# Fitting a nanobody to a loop and its neighbouring helices

The probable Fe(2+)-trafficking protein of Gammaproteobacteria poses a mixed chemical problem. The site combines a proline-rich loop with helices bearing hydrophobic, polar and charged side chains, so a binder must cover greasy surface without stranding polar groups. Every binding effect below is a prediction from computed structures, not a measurement.

Target: MSRTVFCRKYQRELEGLDEPPIPGALGTEIFDNVSKQAWLEWQAHQTLIINERHLSLIDPEARKFLREQMENFFSNQEIEQAEGYVPPEETPDEPPDEGSS

Starting nanobody: EVQLVESGGGLVQPGGSLTLSCAASGFPARLYTNAWYRQAPGKKRELVAGIDVLLFTDYMDSVKGRFTISRDNAKNSVYLQMNSLRAEDTAVYYCATKLPVLRGGEYIQVKLWGQGTLVTVSS

The predicted pose of the binder on its target:
């Protein structure tokens, strides 16, 4: 059983999270505005950033950087590494099967 | 194998304090949202406190100012400091972590739970 939200990243109604994924007001914002898939993709991406850049999470600058990367991710803006970036093609055509009209 | 093991529960008088510990093994707790939940007899499990990767915390209203969640990355452990305990805080307390897992090419969320530790607040 799942709820739907209008996902700010994908700009359509998608399956939402079952509960806020992180504490506080930011968690509520994500719960209301970000799909389950978009959140889980961000979590995977966040882990890669932390590991590849060797970020120390006790460092406030590292936390600030990650917060900025998350906002860019959900708003479809490029991370600093991708100046001049051409967005990847969206997934191949999804069938527009919303059920019979 | 991933695991969460709680400890530190016990019997305490109203107004007293306890520290609950949650040892994580098999994964680095700092990379995920960690939380404490509790369940009193006959009630639904409820979120008590959470801490995320960026060290933001939040608490249910009834424990704000009395409980503090923290994480020690060197010990790979999450703690709940409980002060000014009340009878209504009596419950089994569970540590939980939300892990994203890739299965069959799709991300799913798995909530990992510990076994629970009982806190009884009674005179």
């Amino acid at each position: 059983m799942s709820r739907t939200v209008f996902c700010r990243k994908y700009q359509r109604e998608l399956e939402g999270l079952d509960e806020p994924p992180i504490p506080g007001a930011l968690g509520t914002e994500i719960f209301d505005n970000v799909s389950k898939q978009a959140w889980l993709e961000w979590q995977a991406h966040q882990t890669l950033i932390i590991n590849e850049r060797h970020l120390s999470l006790i460092d406030p600058e590292a936390r600030k950087f990650l917060r900025e990367q998350m906002e860019n991710f959900f708003s479809n803006q490029e991370i600093e590494q991708a100046e001049g970036y051409v967005p990847p093609e969206e997934t191949p055509d999804e069938p527009p099967d919303e059920g019979s009209s | 194998e991933v695991q969460l093991v709680e400890s530190g529960g016990g019997l305490v008088q109203p107004g007293g304090s306890l520290t609950l510990s949650c040892a994580a093994s098999g994964f680095p707790a700092r990379l995920y949202t960690n939380a404490w939940y509790r369940q009193a007899p006959g009630k639904k499990r409820e979120l008590v406190a959470g801490i995320d990767v960026l060290l933001f915390t939040d608490y249910m209203d009834s424990v704000k100012g009395r409980f503090t969640i923290s994480r020690d990355n060197a010990k790979n452990s999450v703690y709940l400091q409980m002060n000014s305990l009340r009878a209504e805080d009596t419950a089994v307390y569970y540590c939980a972590t939300k892990l994203p897992v890739l299965r069959g090419g799709e991300y799913i969320q798995v909530k990992l739970w510990g076994q629970g530790t009982l806190v009884t607040v009674s005179s």

Numbering is sequential along each chain, with no antibody scheme. Mutations are always in the binder, and each design builds on the best so far, called the baseline.

Initially, the binder's framework Tyr37 and CDR3 residues Lys98 and Lys111 engage target Glu19. CDR1 Leu31 rests on target Ile50, CDR2 spans loop and helices, and CDR3 covers the helix around target Leu40.

## 1. L54W and P100L

The L54W, P100L variant is predicted to bind less tightly than the starting baseline. In CDR2, Leu54 lies against target Arg63, Leu66 and Arg67, while CDR3 Pro100 meets target Gln43. The variant has no reliable pose. Added bulk or lost proline rigidity could be responsible.

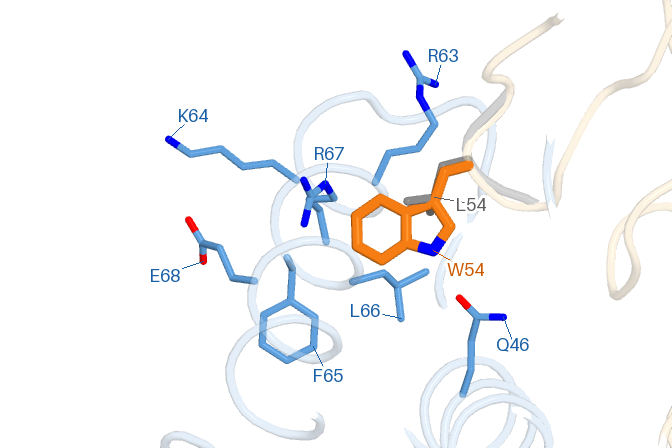
L54W is overlaid on the baseline pose near target Arg63, Leu66 and Arg67, with the old side chain gray, the new orange and target residues blue. Each close-up shows one of several predicted models, with close polar atoms joined by dashes; only those that persist from model to model count as bonds in the text.

## 2. G50A and E106S

In this binder, G50A with E106S greatly boosts predicted binding, and both carry forward. Before and after, CDR2 position 50 only grazes target Pro23, and CDR3 position 106 grazes target Gln37. Binder Thr33 loses its packing on target Ile22, and binder Lys98 its hydrogen bond to the target Pro20 backbone. These contacts do not explain the gain.

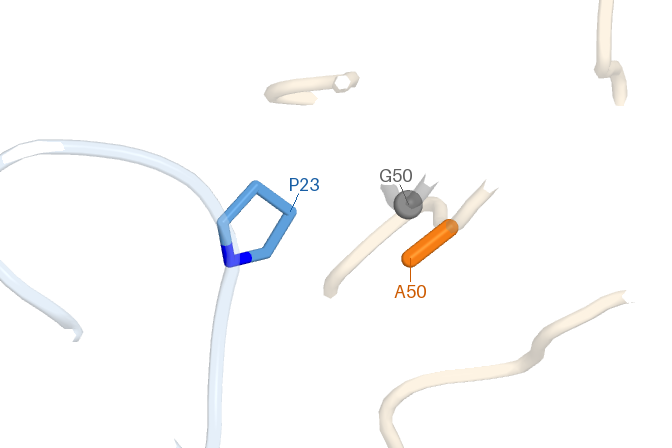
G50A is shown beside target Pro23.

## 3. F56Y and K98E

Following F56Y and K98E, modelled binding is sharply reduced. Binder Lys98 forms a salt bridge with target Glu19, whereas CDR2 Phe56 merely brushes target Pro23 and Arg67. Repulsion between two carboxylates is a plausible cause, but the variant cannot be placed reliably and neither mutation is isolated.

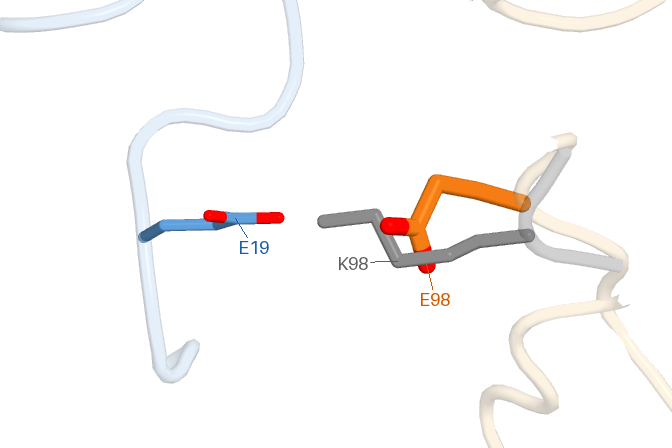
K98E is overlaid on the baseline pose beside target Glu19.

## 4. F56G

F56G improves predicted binding and joins the baseline. The binder's phenyl ring only skims target Pro23 and Arg67, and glycine keeps just the Pro23 touch. Little packing is sacrificed, and glycine's backbone freedom may help CDR2 settle.

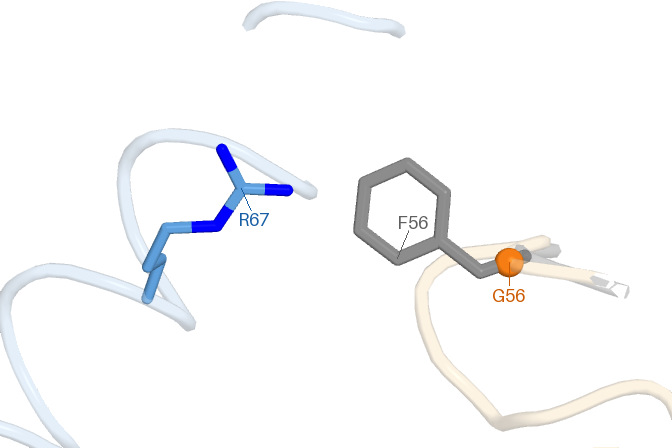
F56G is shown near target Arg67.

## 5. L55D and Q109N

L55D with Q109N greatly weakens computed binding to the target. In the baseline, CDR2 Leu55 leans on target Arg63 and CDR3 Gln109 on target Leu40. No dependable pose emerges. Aspartate removes hydrophobic surface and asparagine shortens the reach, so either could cost packing.

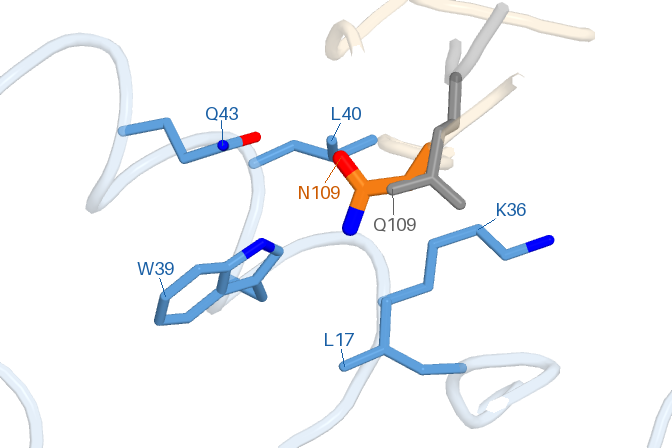
Q109N is overlaid on the baseline pose near target Trp39 and Leu40.

## 6. L102D and Q109H

Set against the baseline, the L102D, Q109H variant is predicted to be far inferior. Binder Leu102 has no consistent target contact, so a charge there might act through CDR3's shape. Histidine might fit target Leu40 less well than flexible glutamine does. Without a trustworthy pose, both remain guesses.

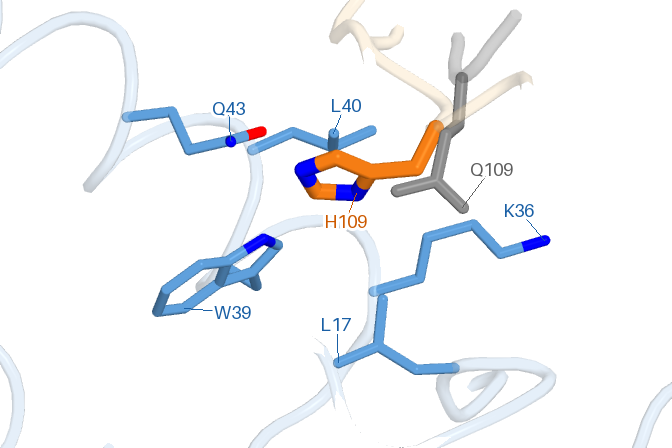
Q109H is overlaid on the baseline pose near target Trp39 and Leu40.

## 7. L31S and T57I

The L31S, T57I variant is expected to bind much less tightly. Binder Leu31 covers target Thr47 and Ile50, whereas serine offers a backbone hydrogen bond to target Gln46. CDR2 position 57 skims target Pro23 either way. Binder Arg30 and Tyr32 gain hydrogen bonds to target Asn51 and Thr47, respectively, but these may not repay the lost leucine packing, since polar groups must shed water to pair.

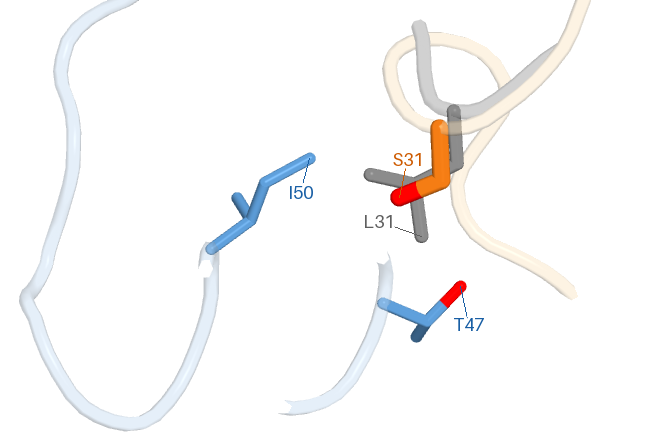
L31S is shown beside target Thr47 and Ile50.

## 8. A50L and L54I

Here, A50L with L54I strongly reduces predicted binding. Binder Leu50 presses on target Pro23, which alanine only grazes, and the pose shifts. Binder position 54 trades target Arg63 and Leu66 for Arg67 and Met70, losing its backbone hydrogen bond. Bulk against the target loop may displace the binder, though isoleucine's branching could also matter.

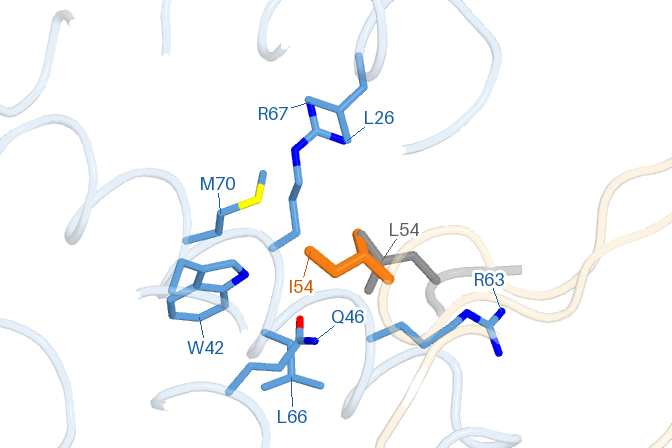
L54I is shown among target Arg63, Leu66, Arg67 and Met70.

## 9. L55G and Q109E

Following L55G and Q109E, computed binding falls steeply. Glycine removes the side chain resting on target Arg63, while glutamate puts a charge beside target Leu40. The variant's placement is uncertain, and this pair cannot separate the two effects.

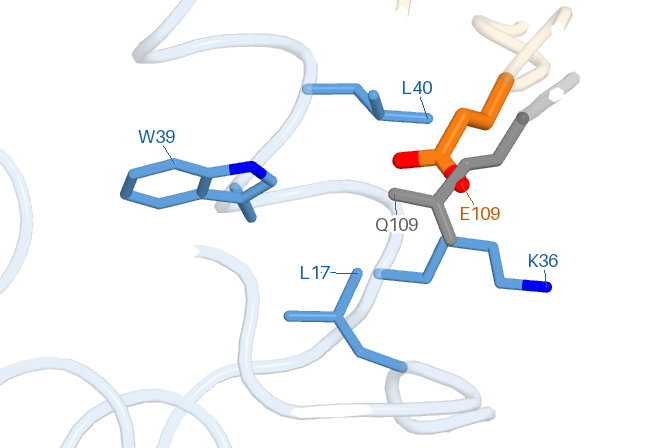
Q109E is shown near target Lys36, Trp39 and Leu40.

## 10. A50G and I51Q

A50G with I51Q improves predicted binding, giving a new baseline. Restored Gly50 lightly touches target Ile22 as well as Pro23. Binder Gln51 grazes target Ile22, where isoleucine has no steady contact.

The larger change is a shifted pose. Binder Thr33 moves its hydrogen bond from the target Pro21 backbone to target Gln43, and framework Tyr37 and Leu47 gain packing on target Glu19 and Ile22, respectively. This reseating may explain the gain, though neither mutation earns the credit alone.

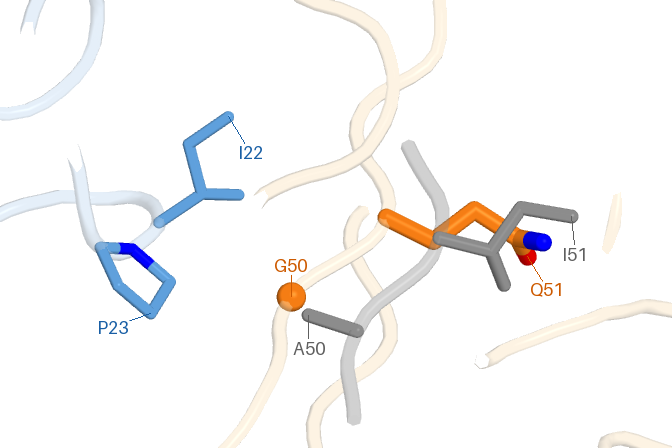
A50G and I51Q are shown beside target Ile22 and Pro23.

## 11. R30M and G56W

R30M with G56W greatly weakens modelled binding. CDR1 Met30 settles against target Leu57, which arginine only brushes, while binder Trp56 skims target Pro23 and Arg67. Binder Thr33 loses its bond to target Gln43, and binder Leu55 moves from target Pro21 to Arg63. The large ring may disturb CDR2's seating.

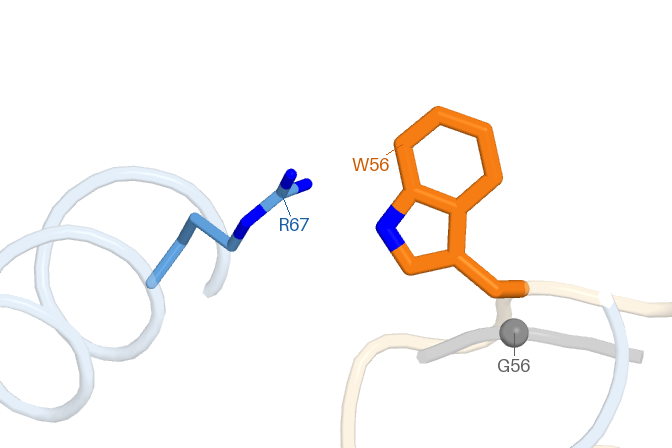
G56W is shown near target Arg67.

## 12. L55Y and Y107T

Compared with the baseline, the L55Y, Y107T variant has far poorer predicted binding. Binder Leu55 now nestles among target Pro21, Ile22, Ile30 and Trp39, and CDR3 Tyr107 lies across target Leu40, Glu41 and Ala44. No reliable pose results. Tyrosine may crowd the first patch, and threonine may leave the second uncovered.

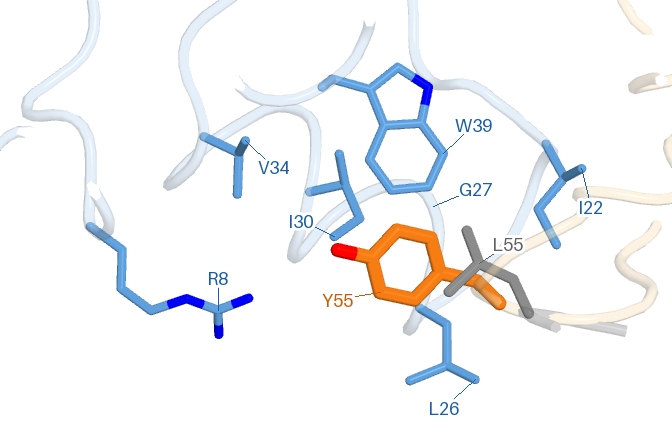
L55Y is overlaid on the baseline pose near target Ile22, Ile30 and Trp39.

## 13. S106D and Y107F

The S106D, Y107F variant is predicted to bind about as tightly as the baseline and is not kept. Binder position 106 still grazes target Gln37. Binder Phe107 preserves both the backbone hydrogen bond to that residue and the packing on target Leu40, Glu41 and Ala44, suggesting that the hydroxyl is dispensable.

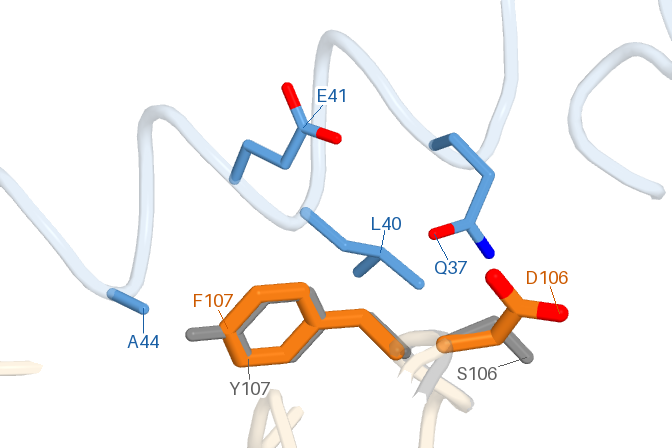
Y107F and S106D are shown with target Gln37, Leu40, Glu41 and Ala44.

## 14. Q109E

In this binder, Q109E does not appreciably alter predicted binding, so Gln109 stays. The similarly shaped glutamate still rests on target Leu40, despite the like charge of nearby target Glu19. This casts suspicion on L55G in design 9, although that baseline differs.

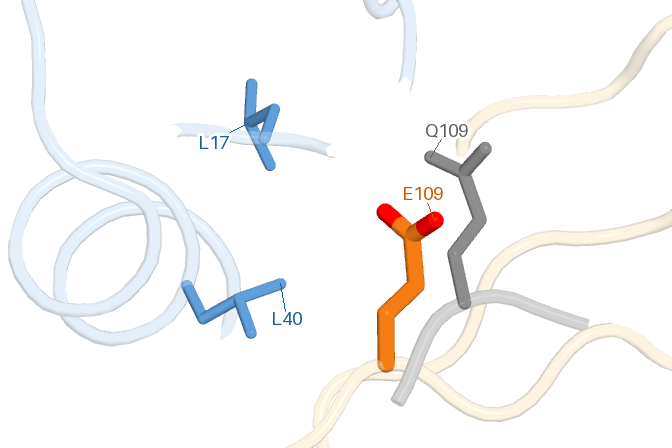
Q109E is shown with target Leu17 and Leu40.

## 15. L54Y and Y107N

Following L54Y and Y107N, modelled binding is much reduced. Binder Leu54 contacts target Leu66, Arg67 and Met70, where tyrosine may fit poorly. Asparagine removes the ring covering target Leu40, Glu41 and Ala44. Either could account for the lack of a dependable pose.

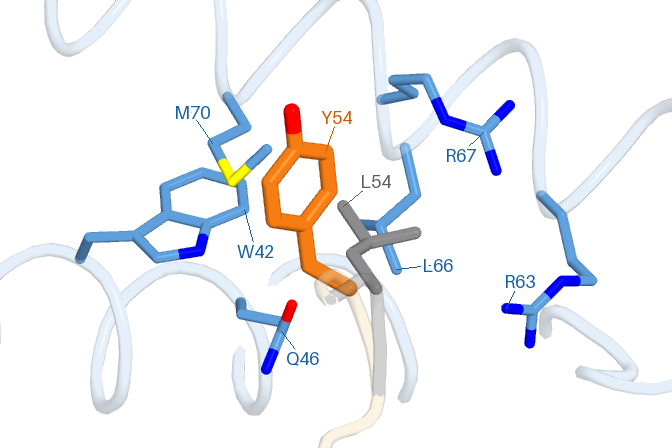
L54Y is overlaid on the baseline pose near target Leu66, Arg67 and Met70.

## 16. L54W and Y59T

L54W with Y59T weakens predicted binding. Binder Trp54 keeps leucine's partners, target Leu66, Arg67 and Met70, and CDR2 position 59 still skims target Pro23 and Gly24. Binder Val53 loses its contact with target Leu57, perhaps nudged by the indole, although a contribution from Y59T cannot be excluded.

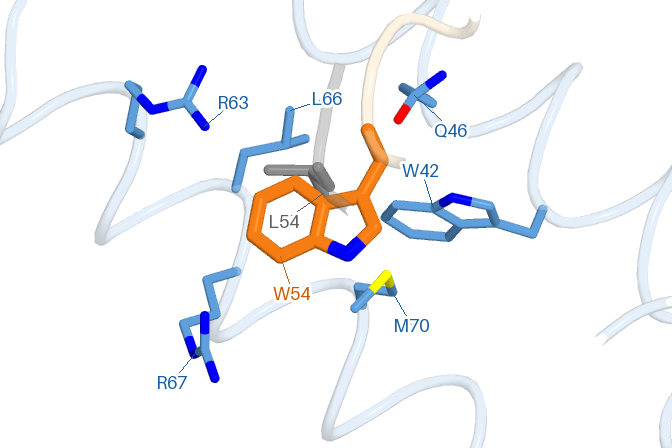
L54W is shown among target Leu66, Arg67 and Met70.

## 17. G56F and P100L

G56F with P100L severely weakens computed binding to the target. Binder Gly56 only brushes target Ile22, while binder Pro100 fits against target Leu40, Gln43 and Ala44. The variant cannot be positioned reliably. It reverses the favorable mutation of design 4 and may also loosen CDR3.

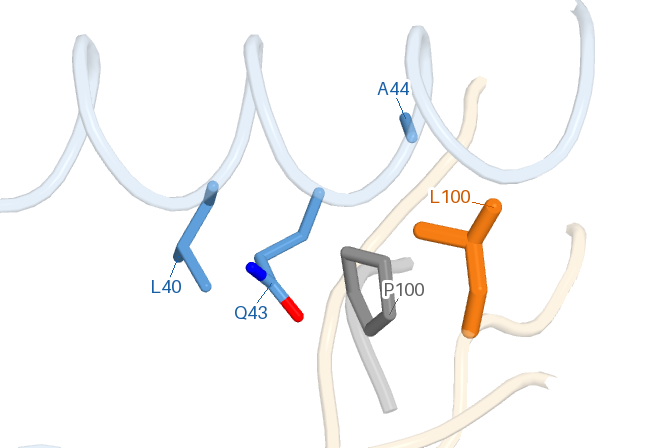
P100L is overlaid on the baseline pose near target Leu40, Gln43 and Ala44.

## 18. G50S

Set against the baseline, G50S gives far inferior predicted binding. Where glycine only grazes the loop, serine hydrogen-bonds to the target Pro21 backbone and presses on target Ile22. However, binder Leu47, Leu55 and Asp58 lose packing on target Ile22, Pro21 and Gly24, respectively. Even a small side chain seems to act as a wedge in this pose, although the earlier pose accommodates alanine.

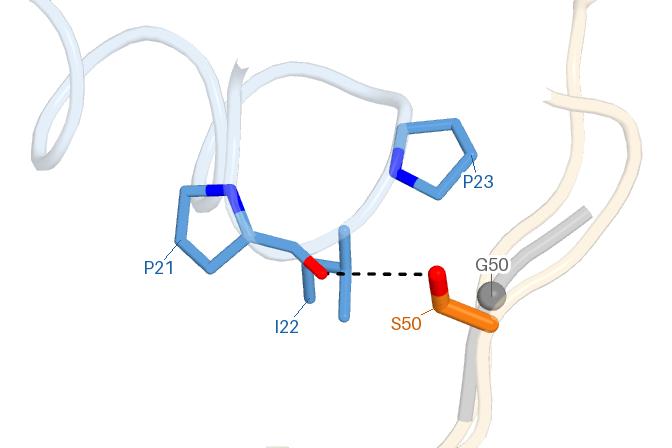
G50S is shown beside target Pro21, Ile22 and Pro23.

## What this target wants

Design 10 is the best overall, with a confidently modelled interface and much stronger predicted binding than the start. Its net mutations are I51Q, F56G and E106S.

Final nanobody: EVQLVESGGGLVQPGGSLTLSCAASGFPARLYTNAWYRQAPGKKRELVAGQDVLLGTDYMDSVKGRFTISRDNAKNSVYLQMNSLRAEDTAVYYCATKLPVLRGGSYIQVKLWGQGTLVTVSS

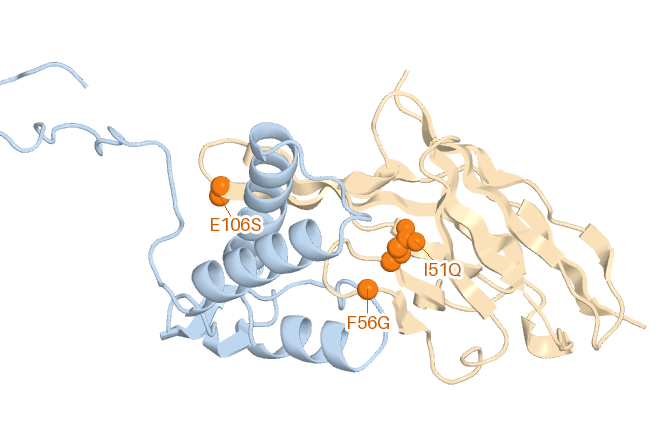
The final complex shows the target in pale blue and the binder in pale orange, with side chains that differ from the start as orange spheres.

At the target loop, the predictions favor positive charges at binder positions 98 and 111, joined by Tyr37, around target Glu19. They also favor a compact CDR2, with Gly56 and with Gly50 alongside Gln51.

Elsewhere they favor well-fitted hydrophobic groups: binder Leu31 on target Ile50, binder Leu54 by target Leu66 and Met70, and binder Leu55 by target Ile30 and Trp39. Around target Leu40, they favor binder Pro100, tyrosine or phenylalanine at 107, and glutamine or glutamate at 109.

In the binder, they disfavor charge reversal at 98, large rings at 54 through 56, losing the ring at 107, and hydrogen bonds gained at the expense of packing. Single mutations support the preferences at 50, 56 and 109, while the rest are inferred from paired mutations and modelled contacts.